The target is the tellurite resistance protein TerB from Prevotellaceae, with the sequence: MEKIIQVVRLMAKTGLFFASVDGIYQERERQYINDYVSGIEQIGDITPELKGEVYGTLNRKFTLDEIISDTRNLLDGFHEMERLSILKGIRSFITKVMNADGHVHPLEHENYKLWKLAFGLQ

The starting design is a minibinder of 80 residues, with the sequence: NPADDAGLSPDEREDRAVDRAYPEYNQLTTRELFARLRALSKAPPSLETRVAIQASWLVLFERAYMRMMRGEPPLSAADQ

This is the structural model for those sequences.
């Protein structure tokens, strides 16, 4: 349960980070975070400590370095031969999020470039 | 070689294969996806295995993000 919640948390953080345009992390997106955290409260078996950690993490601005670090922690749990395929799946997700409204902001593109460099991706 | 006839690079061919595989994996629950990923960790290296892993993680990330955008819990009863 805790490992799955940590993975789901990374998935949400990655989406929020790459869906945000610099200065456009909007009231709508803050509302989604609040609704998401409220939904976690309904799961029932989450300890108060884990719930507070998820709440605090999702209710603050994420940095690219934090996303990269969390992704490395995910990869540590997998065999080296699998890691590239996991990263390519995440890369595909990131591009879908960035292109969802039909344009990619220059700051989103720079963050994506830096994310790829951190993992040696093209 | 069929891939060369399509004019796609190895990366582009793999991306297309992931797109073709996506609907199959999107029908699985989160629990089933993790179970499949555990089995794939033991599979021989192949294009098919790489595509399956990529599609599975793509579905997992997209599903979690879309649930959040809809105000839905990150895990359903079927995922537990």

The site is a largely helical surface with a hydrophobic centre, which includes the target's Val7, Met11, Ile86, Ile90 and Phe93, and a border bearing Lys88 and Lys96. The binder lays its third helix across the centre, presenting Trp57, Leu58, Phe61 and Tyr65, while its Asp11, Glu14 and Glu62 pair with the lysines. All structures and binding effects described here are computed predictions, not measurements. Each design is compared with the parent sequence, the best one found up to that point.

P73H comes out behind in the prediction. Pro73, in the loop after the binder's third helix, rests against the target's Gly39, whereas the histidine variant cannot be placed on the target with confidence. Proline restricts the backbone, so its loss may loosen the loop, although there is no reliable structure to confirm this.

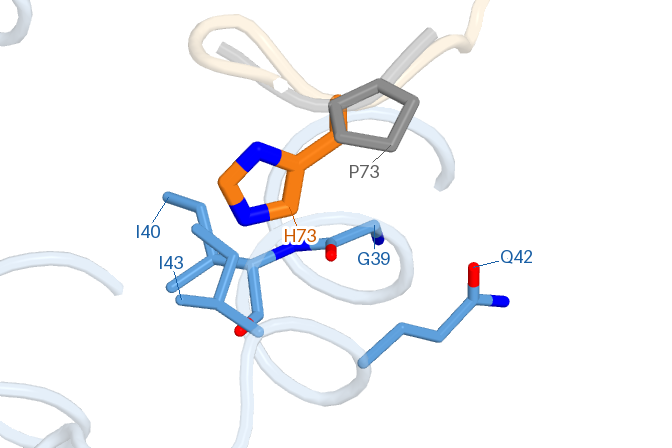
P73H overlaid on the parent pose, with the old side chain in gray, the new one in orange and the target's Gly39, Ile40, Gln42 and Ile43 in blue. In every panel, a dashed line is a polar contact in that particular model; some don't hold up in repeat predictions, and the text doesn't count them.

S41V, in the second helix, is predicted to be deleterious. Ser41 only grazes the target's Glu82, while valine packs against both His79 and Glu82. The binder shifts, however, and although its Phe61 gains the target's Val7, Ile53 loses Ser85, Leu60 loses Met11 and Phe61 loses Leu10. Extra packing at the edge appears to come at the expense of the central helix.

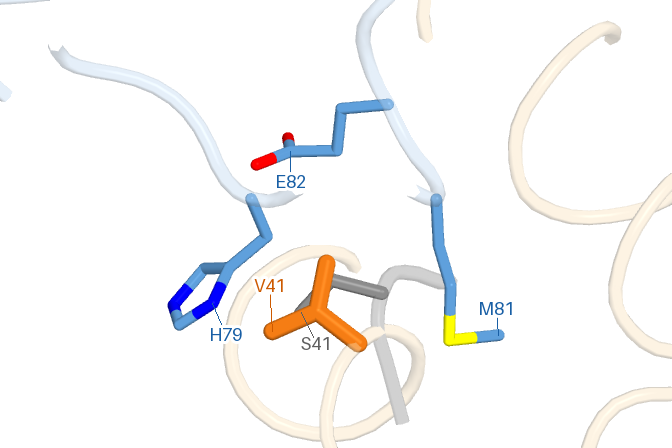
S41V beside the target's His79, Met81 and Glu82.

The design combining W57V and P73S falls behind the parent sequence in the prediction. Trp57 spans the target's Val7, Met11, Leu74, Phe78 and Ile86, and Pro73 meets Gly39; with both replaced, no dependable binding mode emerges. Valine is probably too small for this hydrophobic patch, but replacing Pro73 was already unfavorable alone, so either edit could be responsible.

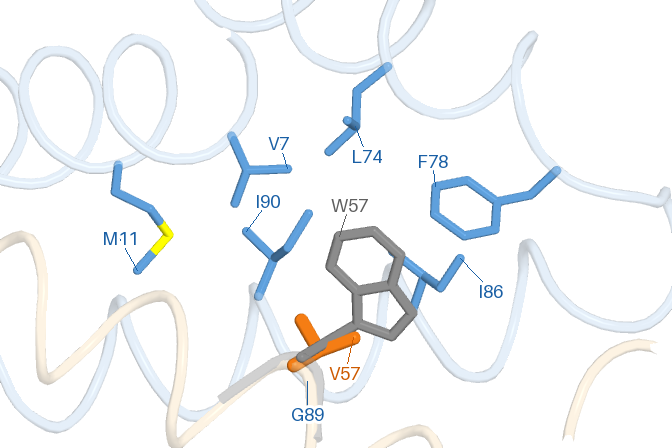
W57V among the target's Val7, Met11, Leu74, Phe78 and Ile86.

Together, D11E and F34L are predicted to be neutral. In the first helix, Glu11 keeps only a marginal contact with the target's Lys88, where aspartate made a salt bridge. In the second, Leu34 just reaches the target's Ile4, where phenylalanine covered Ile4 and Val7. The binder moves and gives up some third-helix packing, but its Asp15 pairs with the target's Arg91, and Leu37 and Trp57 meet Ile4. Gains and losses seem to cancel, and the parent sequence is retained.

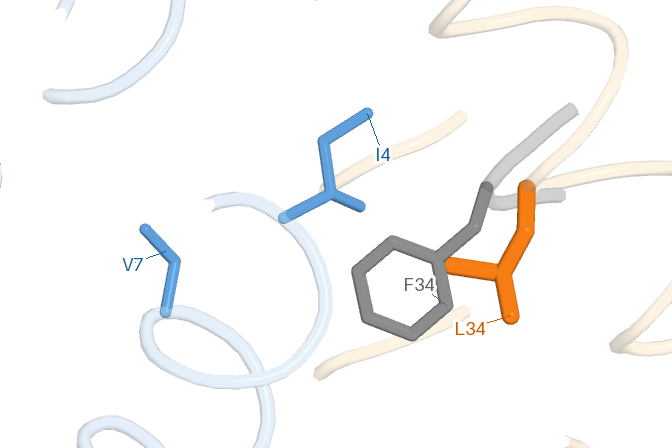
F34L next to the target's Ile4 and Val7.

With I53V and W57Y, both in the third helix, the design comes out ahead in the prediction. Val53 keeps the contact with the target's Ser85. Tyr57 holds on to Val7 and Ile86 and adds Ile4, relinquishing Met11, Leu74 and Phe78. In the shifted pose, the binder's Asp11 and Asp15 form salt bridges with the target's Arg91 and Phe34 reaches Ile5, while Leu60 and Phe61 lose some packing. A smaller aromatic ring may let the binder settle with better charge pairing, though this design does not separate the edits. Both enter the parent sequence.

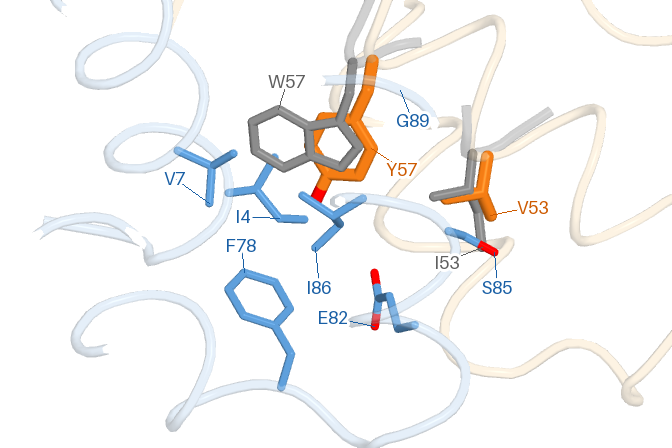
W57Y and I53V with the target's Ile4, Val7, Phe78, Ser85 and Ile86.

R38Q leaves the prediction essentially unchanged. Arg38, in the second helix, lies against the target's Glu2 and forms a salt bridge with it. Glutamine contacts the target's Met1 instead, as does the binder's Phe34, and Gln80 gains a hydrogen bond to the target's Arg9. The salt bridge thus appears replaceable, but the edit is not carried forward.

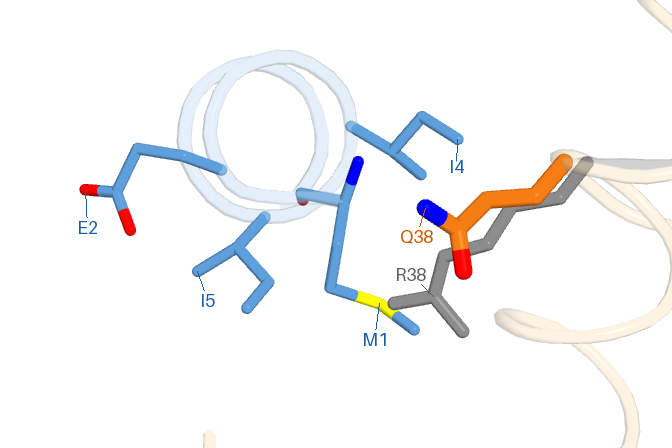
R38Q near the target's Met1, Glu2, Ile4 and Ile5.

At the same position, R38E is predicted to be strongly deleterious. Glutamate loses the pairing with the target's Glu2 and scarcely reaches Met1, and the binder's Phe34 parts from Val8. Since glutamine also gives up the salt bridge without penalty, the likelier cause is repulsion from placing a negative charge near Glu2.

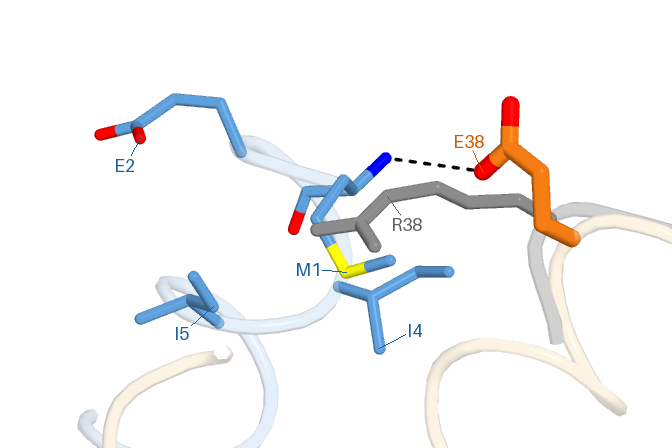
R38E near the target's Met1, Glu2, Ile4 and Ile5.

In the prediction, L58F comes out behind. Leucine and phenylalanine at this third-helix position both lie against the target's Ser92, Phe93 and Lys96, so the contacts do not explain the difference. The larger, flat ring may simply fit this surface less well.

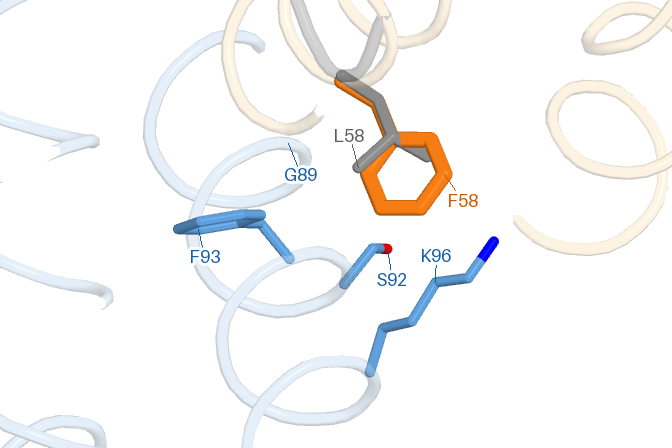
L58F facing the target's Gly89, Ser92, Phe93 and Lys96.

The pair E14R and L58N is predicted to be deleterious. Arg14 puts a positive charge beside the target's Lys88, formerly the salt-bridge partner of Glu14, and the binder's Asp11 and Asp15 lose their bridges to the Lys88 and Arg91 patch as well. Asn58 abandons the packing on Ser92, Phe93 and Lys96 and only brushes Gly89. New contacts with the target's Met81 and the backbone of Ser85 evidently do not compensate. Charge repulsion and lost hydrophobic packing are both plausible causes.

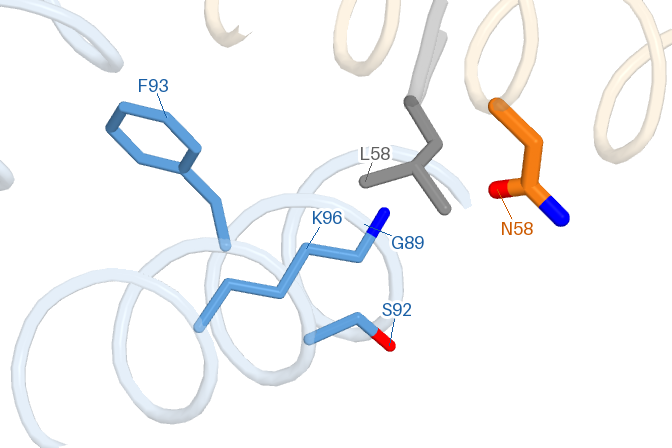
L58N facing the target's Gly89, Ser92, Phe93 and Lys96.

Combining M69R with E72F puts the design far behind in the prediction. Position 69, late in the third helix, trades a glancing contact with the target's Leu16 for one with Tyr32. In the loop, Phe72 packs against Gln31 and Tyr32, where glutamate had no lasting partner. The binder shifts, gaining the target's Ala19 and Ile43 while its Leu75 and Gln80 lift away from Val8 and Ile5. Displacement of this tail may outweigh the new packing, but neither edit can be singled out.

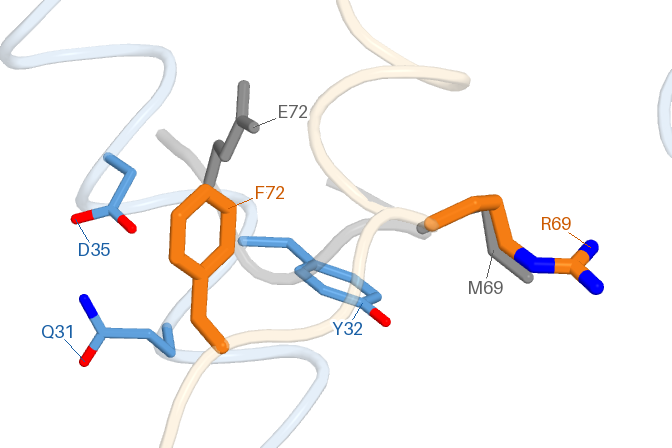
E72F and M69R by the target's Gln31, Tyr32 and Asp35, with the parent binder overlaid on the new pose.

For A77G, the predicted effect is strongly deleterious. Ala77, in the binder's tail, has no persistent contact with the target; glycine makes a faint one with Ile5, and the binder's Phe34 loses Val8. These small changes hardly account for so large an effect. One possibility is that glycine makes the tail too flexible to hold its shape.

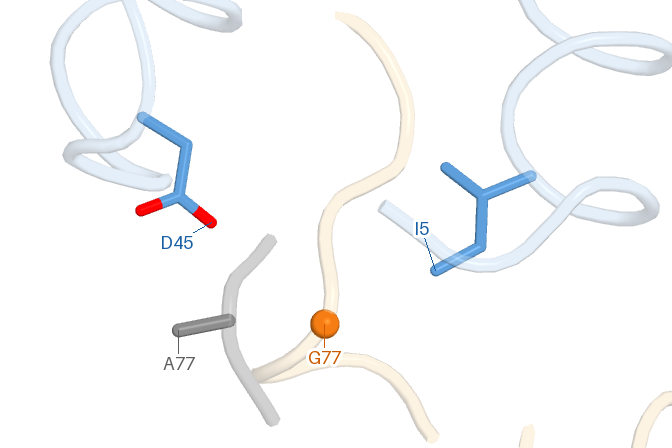
A77G with the target's Ile5 and Asp45.

R36L, in the second helix, is predicted to be beneficial. Neither arginine nor leucine engages the target steadily, and no contacts change elsewhere, so the interface offers no explanation. Leucine might stabilize the binder's own fold, or the loss of a positive charge might suit a site bordered by basic residues. The edit joins the parent sequence.

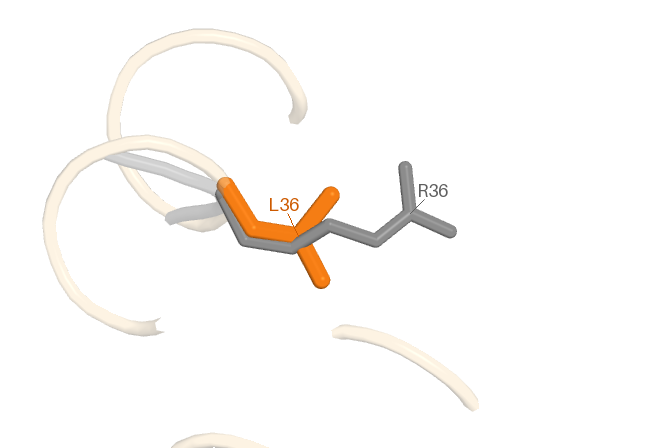
R36L, with no target residue near enough to be drawn.

G71K comes out far behind in the prediction. Gly71, in the loop just beyond the third helix, lightly touches the target's Asp35, yet lysine forms no salt bridge there and finds no other stable partner. The binder moves: Thr49 and Arg50 gain the target's Met81, but Phe61, Glu62 and Tyr65 lose Val8, Phe93 and Gly15, respectively. Glycine may permit a backbone turn that lysine cannot easily adopt.

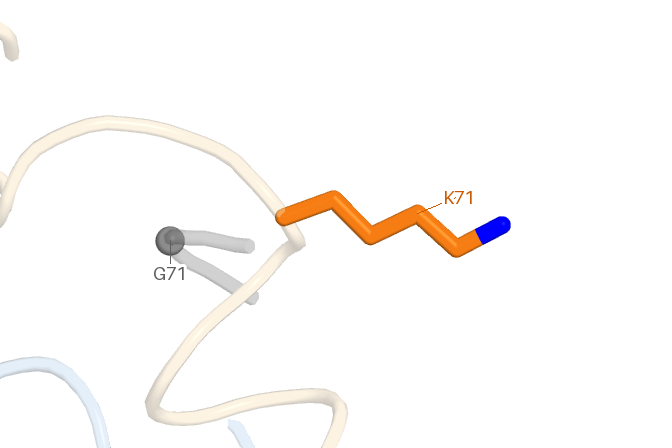
G71K with the parent binder overlaid on the new pose and no target residue near enough to be drawn.

The design carrying R67I and P74Y is predicted to be markedly deleterious. Ile67 meets the target's Tyr36, where arginine had no regular contact, and Tyr74 lies against Ile40, whereas proline sat on Ala12. The pose changes, and the binder's Phe61, Glu62 and Tyr65 again lose Val8, Phe93 and Gly15. The new peripheral contacts may draw the third helix out of place, or the loop may depend on its proline.

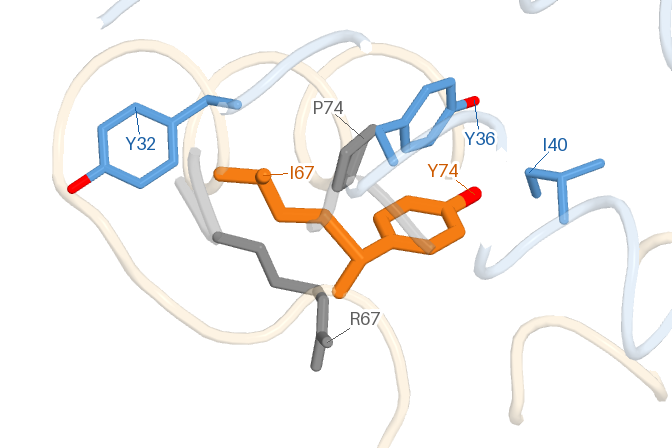
P74Y and R67I by the target's Tyr32, Tyr36 and Ile40, with the parent binder overlaid on the new pose.

V53I, which restores the starting residue, comes out ahead in the prediction. Valine contacts only the target's Ser85, while the longer isoleucine also reaches Met81, and the binder's Thr49 and Arg50 close onto the same methionine. The added carbon probably improves packing at this end of the helix. The result also suggests that W57Y, rather than I53V, supplied the gain when the two came together. Ile53 is kept in the parent sequence.

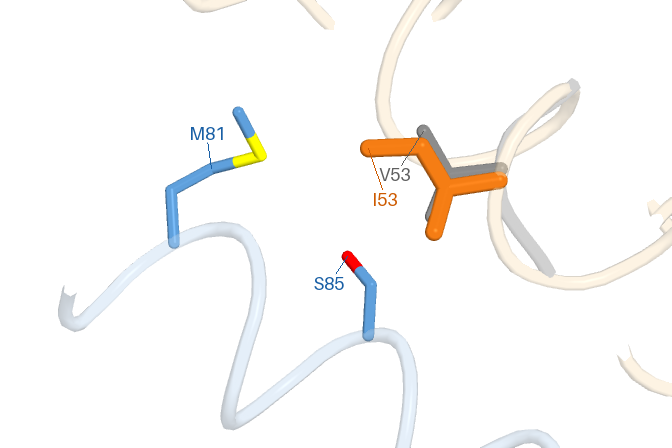
V53I against the target's Met81 and Ser85.

Y57F together with L58M is predicted to be strongly deleterious. In the parent sequence, Tyr57 contacts the target's Ile4, Val7, Val8 and Ile86, and Leu58 contacts Ser92, Phe93 and Lys96; the variant yields no trustworthy complex. The tyrosine hydroxyl, the branched shape of leucine or both may matter, but there are no new contacts from which to decide.

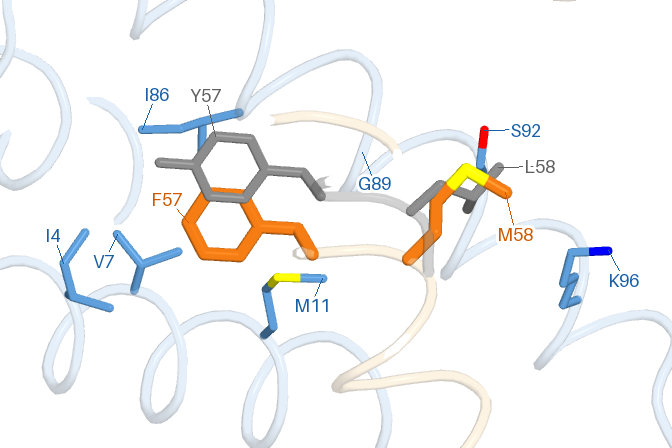
Y57F and L58M among the target's Ile4, Val7, Ile86, Ser92 and Lys96.

The best design overall is the one obtained with V53I. It differs from the start only by R36L and W57Y, is far ahead of it in the prediction, and has a confidently modelled interface. Its sequence is: NPADDAGLSPDEREDRAVDRAYPEYNQLTTRELFALLRALSKAPPSLETRVAIQASYLVLFERAYMRMMRGEPPLSAADQ

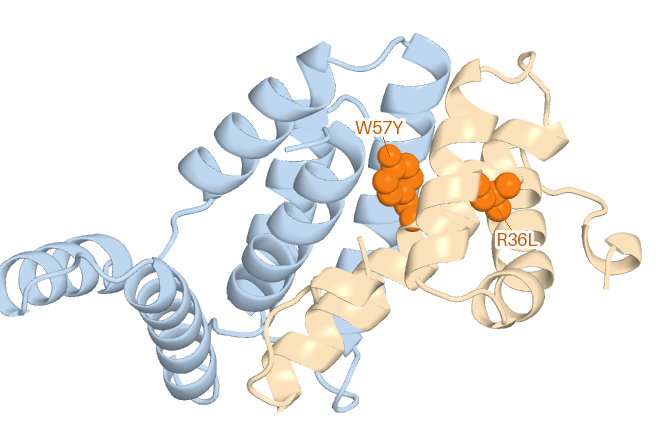
The final complex, with the target in pale blue, the binder in pale orange and the side chains from R36L and W57Y as orange spheres.

Against this target, the predictions favor a binder whose third helix covers the hydrophobic centre with closely fitted side chains. Tyrosine is preferred at position 57, against the target's Ile4, Val7, Val8 and Ile86, leucine at 58 against Phe93, and isoleucine at 53 against Met81 and Ser85. The binder's Phe61, Tyr65 and Met68 extend this surface, although they were never varied, and its Phe34 covers Ile4, Ile5 and Val8. Around the centre, acidic side chains at binder positions 11, 14 and 15 complement the target's Lys88 and Arg91, and Glu62 pairs with Lys96. Position 38 accepts arginine or glutamine, and leucine is favored over arginine at 36, away from the interface.

The predictions disfavor a negative charge near the target's Glu2, phenylalanine at binder position 58 and, on the weaker evidence of paired edits, a positive charge near Lys88 or small side chains at 57 and 58. They also favor leaving the binder's C-terminal loop intact, including Gly71, Pro73, Pro74 and Ala77, and avoiding hydrophobic additions at the rim that shift the binder away from its existing contacts.